Designing a Minibinder for the Crinkler N-Terminal Domain of Rhizophagus irregularis

A leucine stands out at this site: it sits on a short helix of the target, and several binder side chains converge on it. The target is the Crinkler effector protein N-terminal domain-containing protein from Rhizophagus irregularis, a fungus that lives in symbiosis with plant roots. The binder is a 91-residue helical minibinder. Every structure and every outcome here comes from computation; nothing has been measured in a laboratory, so whether any of these designs truly binds is unknown.

Target sequence: MDDEIMDDEIILNCIVKESPGTIFQVSINKKKSIYKLKKEIKKELSDAFQNIDPIGIKLWSVQLRQNDSRLTQLRNYSASEVDNLGKEAQYSTFEVGEYFNTNVRDNIHVIVQGRRISLQQLMNSE
Starting binder sequence: SEAARRGYARRFAGDLQALADDPALDAAQLKARYLAIIQEYGPHVMPDRSLDPRLYDAVEDQSNNVLQSPDPDRIRAAIRRAVAALREALQ

A model of the two together, with the target as the first chain:
Amino acid sequence: MDDEIMDDEIILNCIVKESPGTIFQVSINKKKSIYKLKKEIKKELSDAFQNIDPIGIKLWSVQLRQNDSRLTQLRNYSASEVDNLGKEAQYSTFEVGEYFNTNVRDNIHVIVQGRRISLQQLMNSE
Amino acid sequence: SEAARRGYARRFAGDLQALADDPALDAAQLKARYLAIIQEYGPHVMPDRSLDPRLYDAVEDQSNNVLQSPDPDRIRAAIRRAVAALREALQ
Repeated sequence: MDDEIMDDEIILNCIVKESPGTIFQVSINKKKSIYKLKKEIKKELSDAFQNIDPIGIKLWSVQLRQNDSRLTQLRNYSASEVDNLGKEAQYSTFEVGEYFNTNVRDNIHVIVQGRRISLQQLMNSE
Repeated sequence: SEAARRGYARRFAGDLQALADDPALDAAQLKARYLAIIQEYGPHVMPDRSLDPRLYDAVEDQSNNVLQSPDPDRIRAAIRRAVAALREALQ
């Protein structure tokens, strides 16, 4: 019984787009929702992310080597440029296993971004 | 001119301080008035990030904290941090 629960447990290597020098791990059951994954990721993040509602966090499913040269430039990527690296986990009610796999254990599996509205967008909004 | 920009920045900080200090407003009211104040002063004070990147980024960060929080006291705290950034830039 306990082994069945642990068989669904995966470990995701995560990197924060805004501070790509930090790689951290999150363990989660792949049957859990993306929203619950966002909650777990928030628990691992610095004070800069503590005020962000988990629903405002964006996640991309990626398969990047930890020494990939693009990782150091993630802060400068737009969301559309990150979309070229992998697939956004768009639907927070979907299961983690629908977006993520850990077939290569040592890859980066998740790019994390807080949901952000640019100041230019705010000054020009309707 | 830089003198005009600093004048706008002082009024910007003053209006934000007054907003944060109004105890009667709920979260939705705080957000709506915050956005109006940003739209009134932001283009005059922060038209381009390159003019003062530190101020621009600080106000952007606190704007997101304001708009994403459901809690009026956390919203007020974020507004006050934006005021502090404006006043630091005026020193």

That leucine is the target's Leu119. In the starting model, the binder's Met46, Tyr56, Val59 and Glu60 all rest against it. Nearby, the binder's Ile38, Gln39 and Pro43 cover the target's Met123, while Leu35 and Leu67 cover its Leu122. A polar edge runs alongside: the binder's Asp61 forms a salt bridge with the target's Arg116, and its Asn64 and Gln68 hydrogen-bond to the backbone of Ile117 and Arg115. Each variant below changes the best design so far, which at first is the starting design.

The first variant is L35I + I38M, on binder helix 2. Leu35 lies against the target's Leu122, and Ile38 against its Met123. Toward the target, this variant is predicted to be neither stronger nor weaker, so the starting design stays in place. Ile35 keeps the Leu122 contact, and Met38 reaches Leu119, Leu122 and Met123. One greasy side chain probably substitutes well for another here.

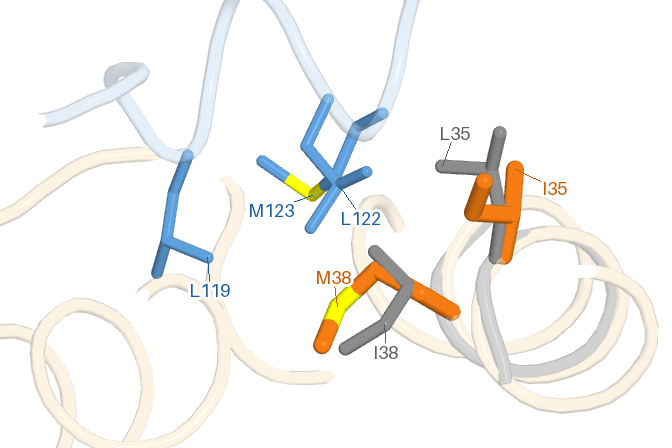
L35I + I38M beside the target's Leu119, Leu122 and Met123, with old side chains in gray, new ones in orange and target residues in blue. The close-ups each come from a single predicted structure, whose polar contacts are dashed; the text follows the consensus of the predictions, so the two can differ.

Next comes I38F + N64E. Ile38 covers the target's Met123; Asn64, on helix 3, touches Arg116 and Ile117 and hydrogen-bonds to the backbone of Ile117. The variant is expected to lose affinity for the target, and it is set aside. The model finds no placement it can trust, so there are no new contacts to explain the drop.

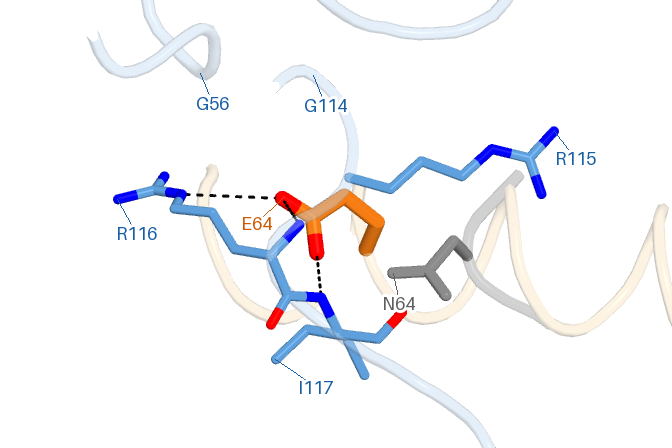
N64E near the target's Gly56, Gly114, Arg115, Arg116 and Ile117.

D61E + Q68F changes two more helix 3 residues. Asp61 holds the salt bridge with the target's Arg116, and Gln68 hydrogen-bonds to the backbone of Arg115. Computationally, this binder performs comparably to the best design so far, which is kept. The pose shifts, Glu61 only grazes Arg116, and the backbone hydrogen bond from the binder's Pro47 to the target's Gln120 disappears. Phe68 now lies against Arg115, Arg116 and Ile117, and this broad new contact may offset the losses.

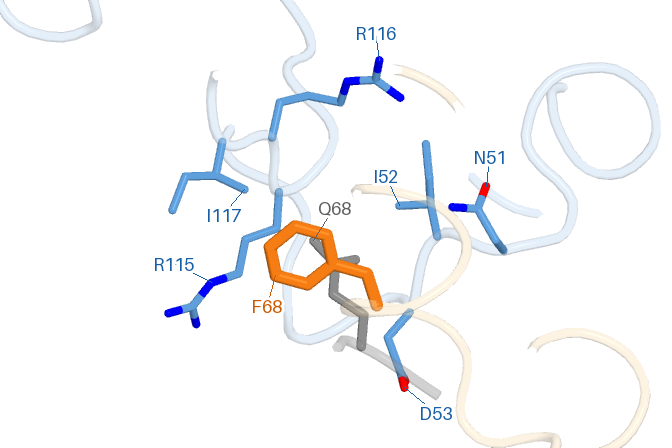
Q68F with the target's Asn51, Ile52, Asp53, Arg115, Arg116 and Ile117.

In V59E + S63D, both swaps put an acid on helix 3. Val59 rests against the target's Leu119, and Ser63 comes only marginally near Leu119 and Leu122. The predicted interface is likely worse than that of the best design so far, so the variant is dropped. Its modelled position is too uncertain to read contacts from, but a charge facing the greasy Leu119 is a plausible cause.

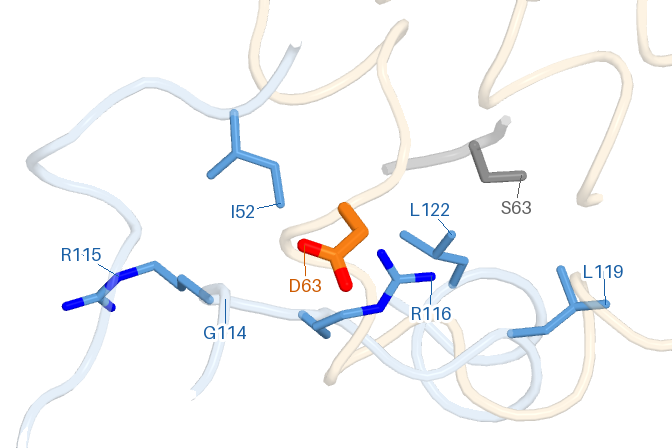
S63D, laid onto the earlier design's pose, near the target's Ile52, Gly114, Arg115, Arg116, Leu119 and Leu122.

Q62E + Q68N + R74D reaches into helix 4. Gln62 and Arg74 have no lasting contact with the target, while Gln68 hydrogen-bonds to the backbone of Arg115. Relative to the best design so far, these swaps make the binder a better predicted binder, and all three are carried forward. The pose shifts and Pro47 loses its bond to Gln120. Asn68 keeps its bond to the Arg115 backbone and also touches Glu18 and Gly114; Asp74 touches and hydrogen-bonds to Ser19. Glu62 still meets nothing. The new polar contacts may help, but the three swaps are not separated.

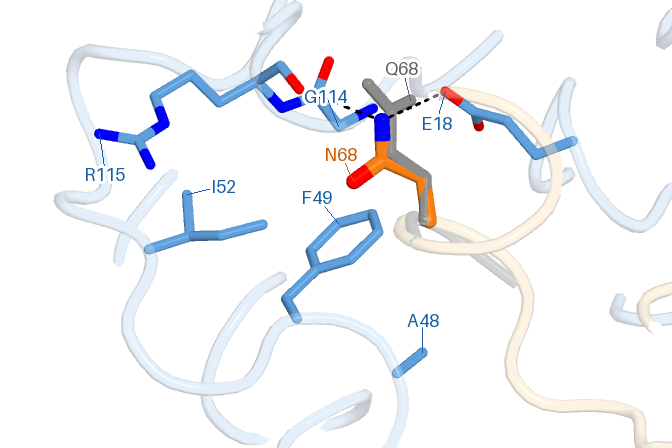
Q68N with the target's Glu18, Ala48, Phe49, Ile52, Gly114 and Arg115, and the old binder laid onto the new pose.

D61E + D74R starts from that improved design. Asp61 bridges to the target's Arg116, and Asp74 hydrogen-bonds to Ser19. Toward the target, this variant is the weaker binder by prediction, and it is not kept. The pose shifts, neither new side chain holds a target contact, and Asn68 loses its touch on Glu18. At position 74, a positive charge probably suits a surface that already carries Arg75 poorly.

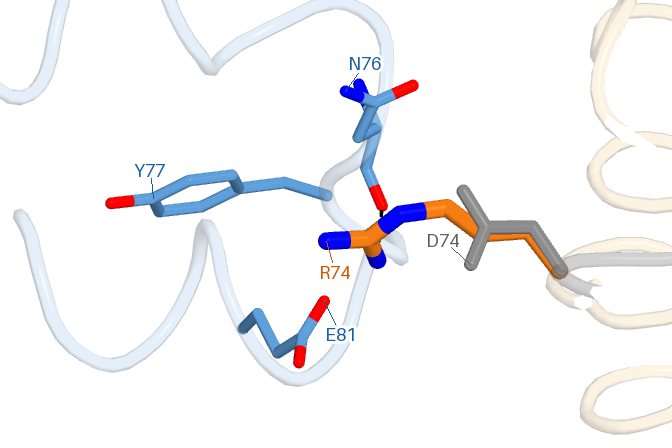
D74R near the target's Asn76, Tyr77 and Glu81, with the old binder laid onto the new pose.

N65Q + D74N keeps both positions polar. Asn65 lies at the fringe of the target's Glu18 and Arg75; Asp74 touches and hydrogen-bonds to Ser19. The variant is predicted to lose affinity for the target, so the best design so far stands. Gln65 now rests against Glu18, but Asn68 no longer does. Asn74 keeps the hydrogen bond to Ser19 without the closer packing. Losing a negative charge near Arg75 may also count against it.

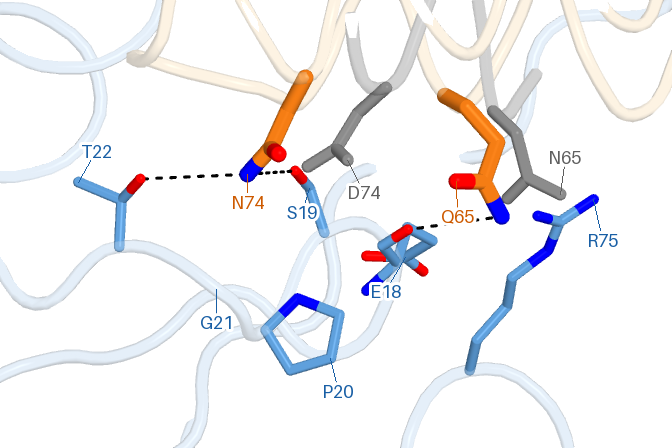
N65Q + D74N with the target's Glu18, Ser19, Pro20, Gly21, Thr22 and Arg75.

Y56F + N68M makes two helix 3 residues less polar. Tyr56 covers the target's Leu119 and hydrogen-bonds to the backbone of Gln120; Asn68 touches Glu18 and Gly114 and hydrogen-bonds to the backbone of Arg115. Computationally, this binder compares very unfavorably with the best design so far, and it is rejected. Phe56 still covers Leu119, Met68 touches Glu18, Phe49, Gly114 and Arg115, and Asn64 gains contact with Ile117. Yet both hydrogen bonds are gone, since neither new side chain can make them, and that is the likely cost.

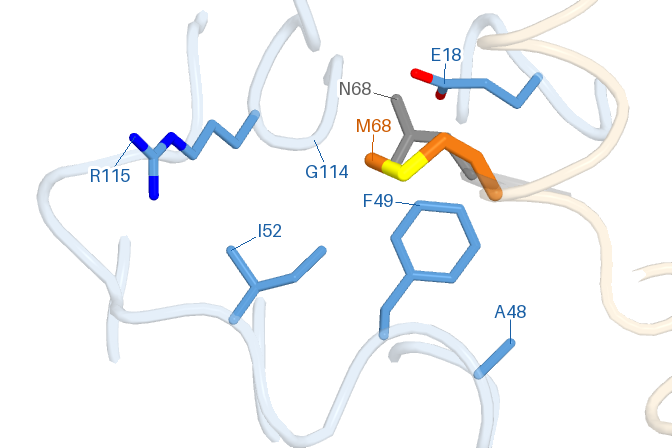
N68M with the target's Glu18, Ala48, Phe49, Ile52, Gly114 and Arg115.

M46Y + R81H pairs a loop residue with one on helix 4. Met46 rests against the target's Leu119. Arg81 lies against Arg75, two positive charges side by side. The predicted interface is likely far worse than that of the best design so far, which remains. The model cannot settle on a reliable arrangement, so the contacts leave this large drop unexplained.

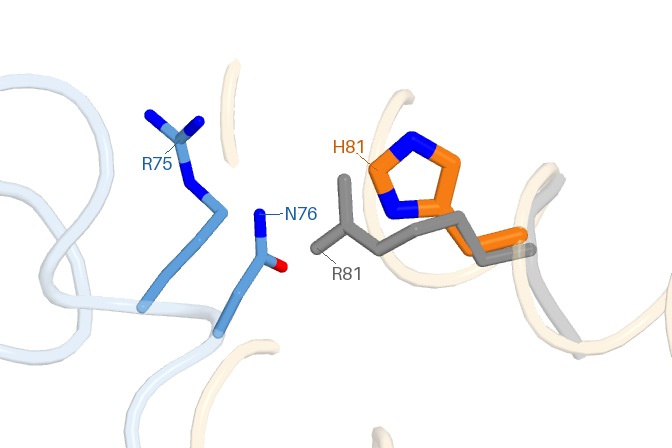
R81H, laid onto the earlier design's pose, near the target's Arg75 and Asn76.

E60Q + N64L + L67A alters three helix 3 residues. Glu60 touches the target's Ser118 and Leu119 and hydrogen-bonds to the Leu119 backbone; Asn64 touches Arg116 and hydrogen-bonds to the Ile117 backbone; Leu67 covers Leu122. Relative to the best design so far, the swaps make the binder a poorer predicted binder, and they are discarded. Gln60 keeps its hydrogen bond but loses Ser118, Leu64 touches only Ile117, and Ala67 meets Phe49 instead of Leu122. Lys31 and Val66 also reach Phe49, and Asn68 trades Glu18 and Gly114 for Val16. Asp61 loses its bridge to Arg116. Leucine cannot replace asparagine's hydrogen bond, which may be part of the loss.

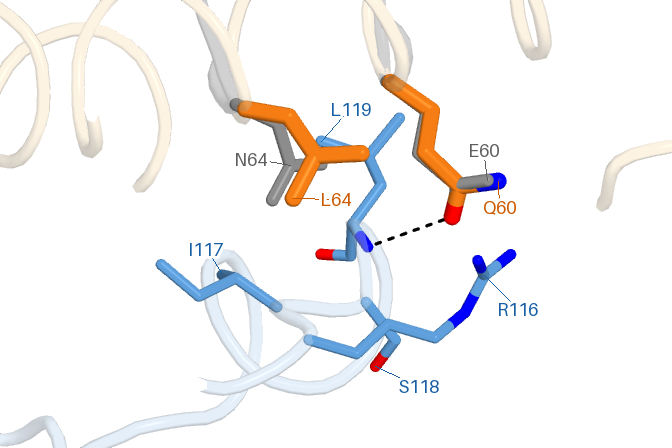
E60Q + N64L with the target's Arg116, Ile117, Ser118 and Leu119, and the old binder laid onto the new pose.

In Q39Y + E60R + D61E, Gln39 starts out touching the target's Met123 and hydrogen-bonding to Ser125 and to the backbone of Leu122 and Ser125. Glu60 has its contacts with Ser118 and Leu119, and Asp61 its bridge to Arg116. Toward the target, this variant is by far the weaker binder in prediction, and it goes no further. No dependable pose emerges, but placing an arginine at position 60, close to the target's Arg116, may add repulsion.

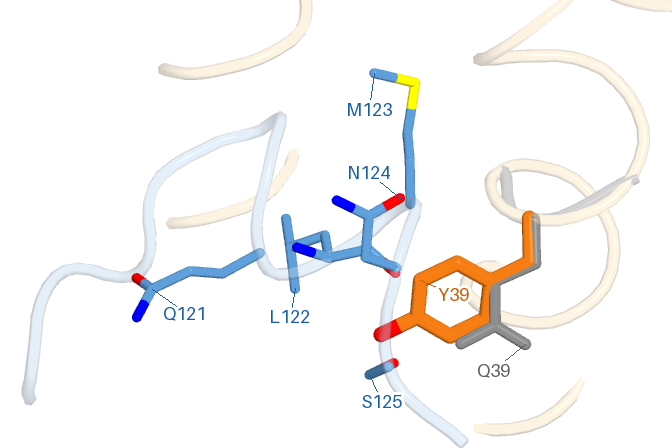
Q39Y, laid onto the earlier design's pose, near the target's Gln121, Leu122, Met123, Asn124 and Ser125.

Q39V + D74E revisits two positions. Gln39 has the contacts just described, and Asp74 touches and hydrogen-bonds to Ser19. The variant is predicted to keep the affinity of the best design so far, which is not replaced. Val39 still covers Met123 but loses every hydrogen bond. Glu74 stays against Ser19 and gains a salt bridge with the target's Arg75, which may compensate.

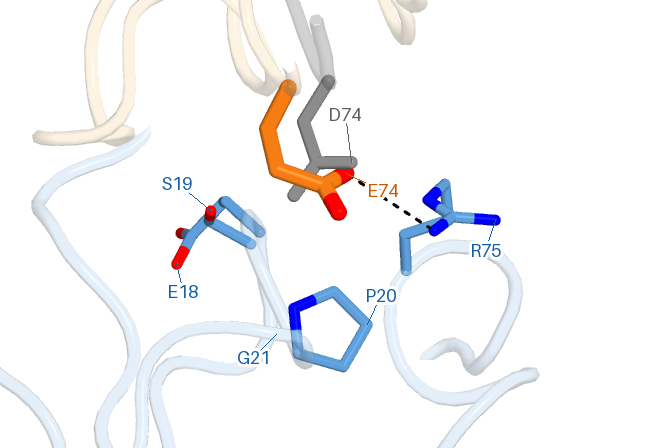
D74E with the target's Glu18, Ser19, Pro20, Gly21 and Arg75.

I37V + A82V changes helix 2 and helix 4 at residues that have no lasting contact with the target. Computationally, this binder compares favorably with the best design so far, and both swaps are carried forward. Val37 and Val82 meet nothing on the target either, so the contacts do not explain the gain.

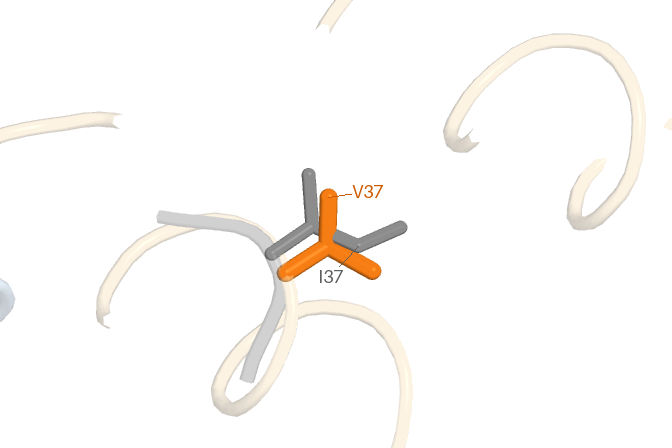
I37V, with no target residue close enough to be drawn.

V59Y + D74A comes next. Val59 rests against the target's Leu119, and Asp74 holds Ser19. The predicted interface is likely far worse than that of the best design so far, so both swaps are refused. Tyr59 covers Leu119 and Met123, while Ala74 only skims Ser19. Glu60 gains a bridge to Arg116, Pro70 meets Leu45 and Arg81 lies against Arg75, but Ile38 loses Met123 and Met46 loses Leu119. The bulkier tyrosine may crowd out those neighbors.

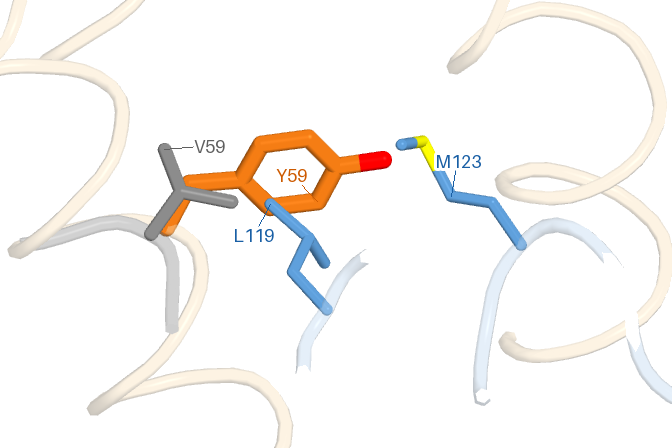
V59Y with the target's Leu119 and Met123.

A77E + R81G reworks helix 4. Ala77 has no lasting target contact, and Arg81 sits near the like-charged Arg75 of the target. Relative to the best design so far, the pair makes a better predicted binder, and both swaps are kept. Glu77 touches Arg75 and forms a salt bridge with it, as does Glu62, already present. Gly81 touches nothing, and Ile38 moves from Met123 to Leu119. Adding negative charge and removing positive charge near Arg75 probably helps, though the two swaps are not told apart.

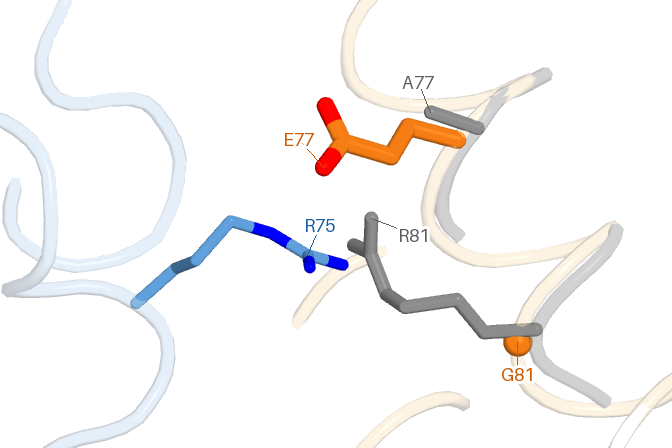
A77E + R81G beside the target's Arg75.

N68E + D74R swaps two polar anchors. Asn68 touches the target's Glu18, Phe49 and Gly114, and hydrogen-bonds to Glu18 and to the Arg115 backbone; Asp74 touches and hydrogen-bonds to Ser19. Toward the target, this variant is predicted to be much the weaker binder, and it is turned down. The pose shifts and neither new side chain keeps a target contact. Ser69 loses its bond to Ser19, and Pro70 its contacts with Thr22 and Ala48. Glu68 near Glu18 and Arg74 near Arg75 probably both suffer like-charge repulsion.

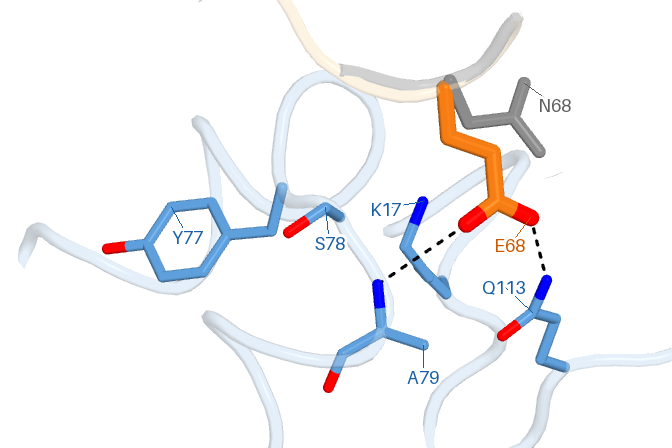
N68E near the target's Lys17, Tyr77, Ser78, Ala79 and Gln113, with the old binder laid onto the new pose.

The overall best is therefore the design that carries Q62E + Q68N + R74D, I37V + A82V and A77E + R81G, predicted to be far better than the start.

Best binder sequence: SEAARRGYARRFAGDLQALADDPALDAAQLKARYLAVIQEYGPHVMPDRSLDPRLYDAVEDESNNVLNSPDPDDIREAIRGVVAALREALQ

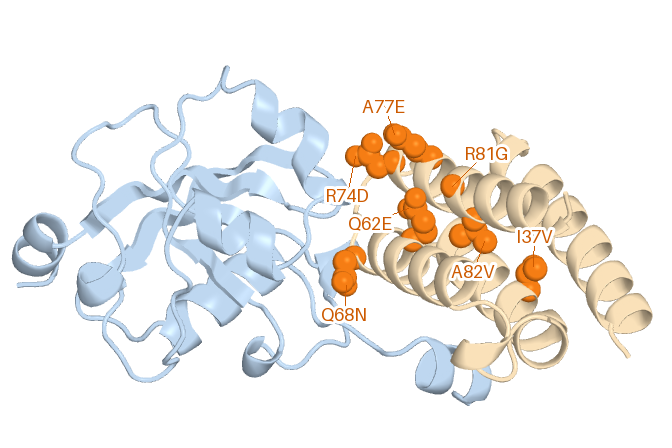
The whole final complex, with the target in pale blue, the binder in pale orange and the side chains that differ from the start as orange spheres.

What does this target want from a binder? Around its Leu119, Leu122 and Met123, the predictions favor fitted, greasy side chains: Ile38, Pro43, Met46, Val59 and Leu67, with Tyr56 adding an aromatic ring. Methionine is tolerated at 38. At 59, both an acid and a bulky tyrosine accompany losses, so small and greasy looks safest.

Along the polar edge, the predictions favor Asn64 and Asn68 for their hydrogen bonds to the target's backbone, Glu60 beside Leu119, and Asp61 facing Arg116. Lengthening Asp61 to glutamate weakens or loses that bridge, with overall results from level to far worse. Gln39 is less clear: valine holds level alongside D74E, while tyrosine appears in a much poorer trio.

Near Ser19 and Arg75, acids are favored: Asp74, Glu62 and Glu77. Glutamate at 74 also holds level, whereas arginine, asparagine and alanine there all accompany losses. The things to avoid are positive charge facing Arg75 or Arg116, negative charge facing Glu18 or Leu119, and greasy swaps that give up a hydrogen bond without repaying it. Most of these swaps were tried in combination, so each lesson is a lead to test singly, not a settled rule.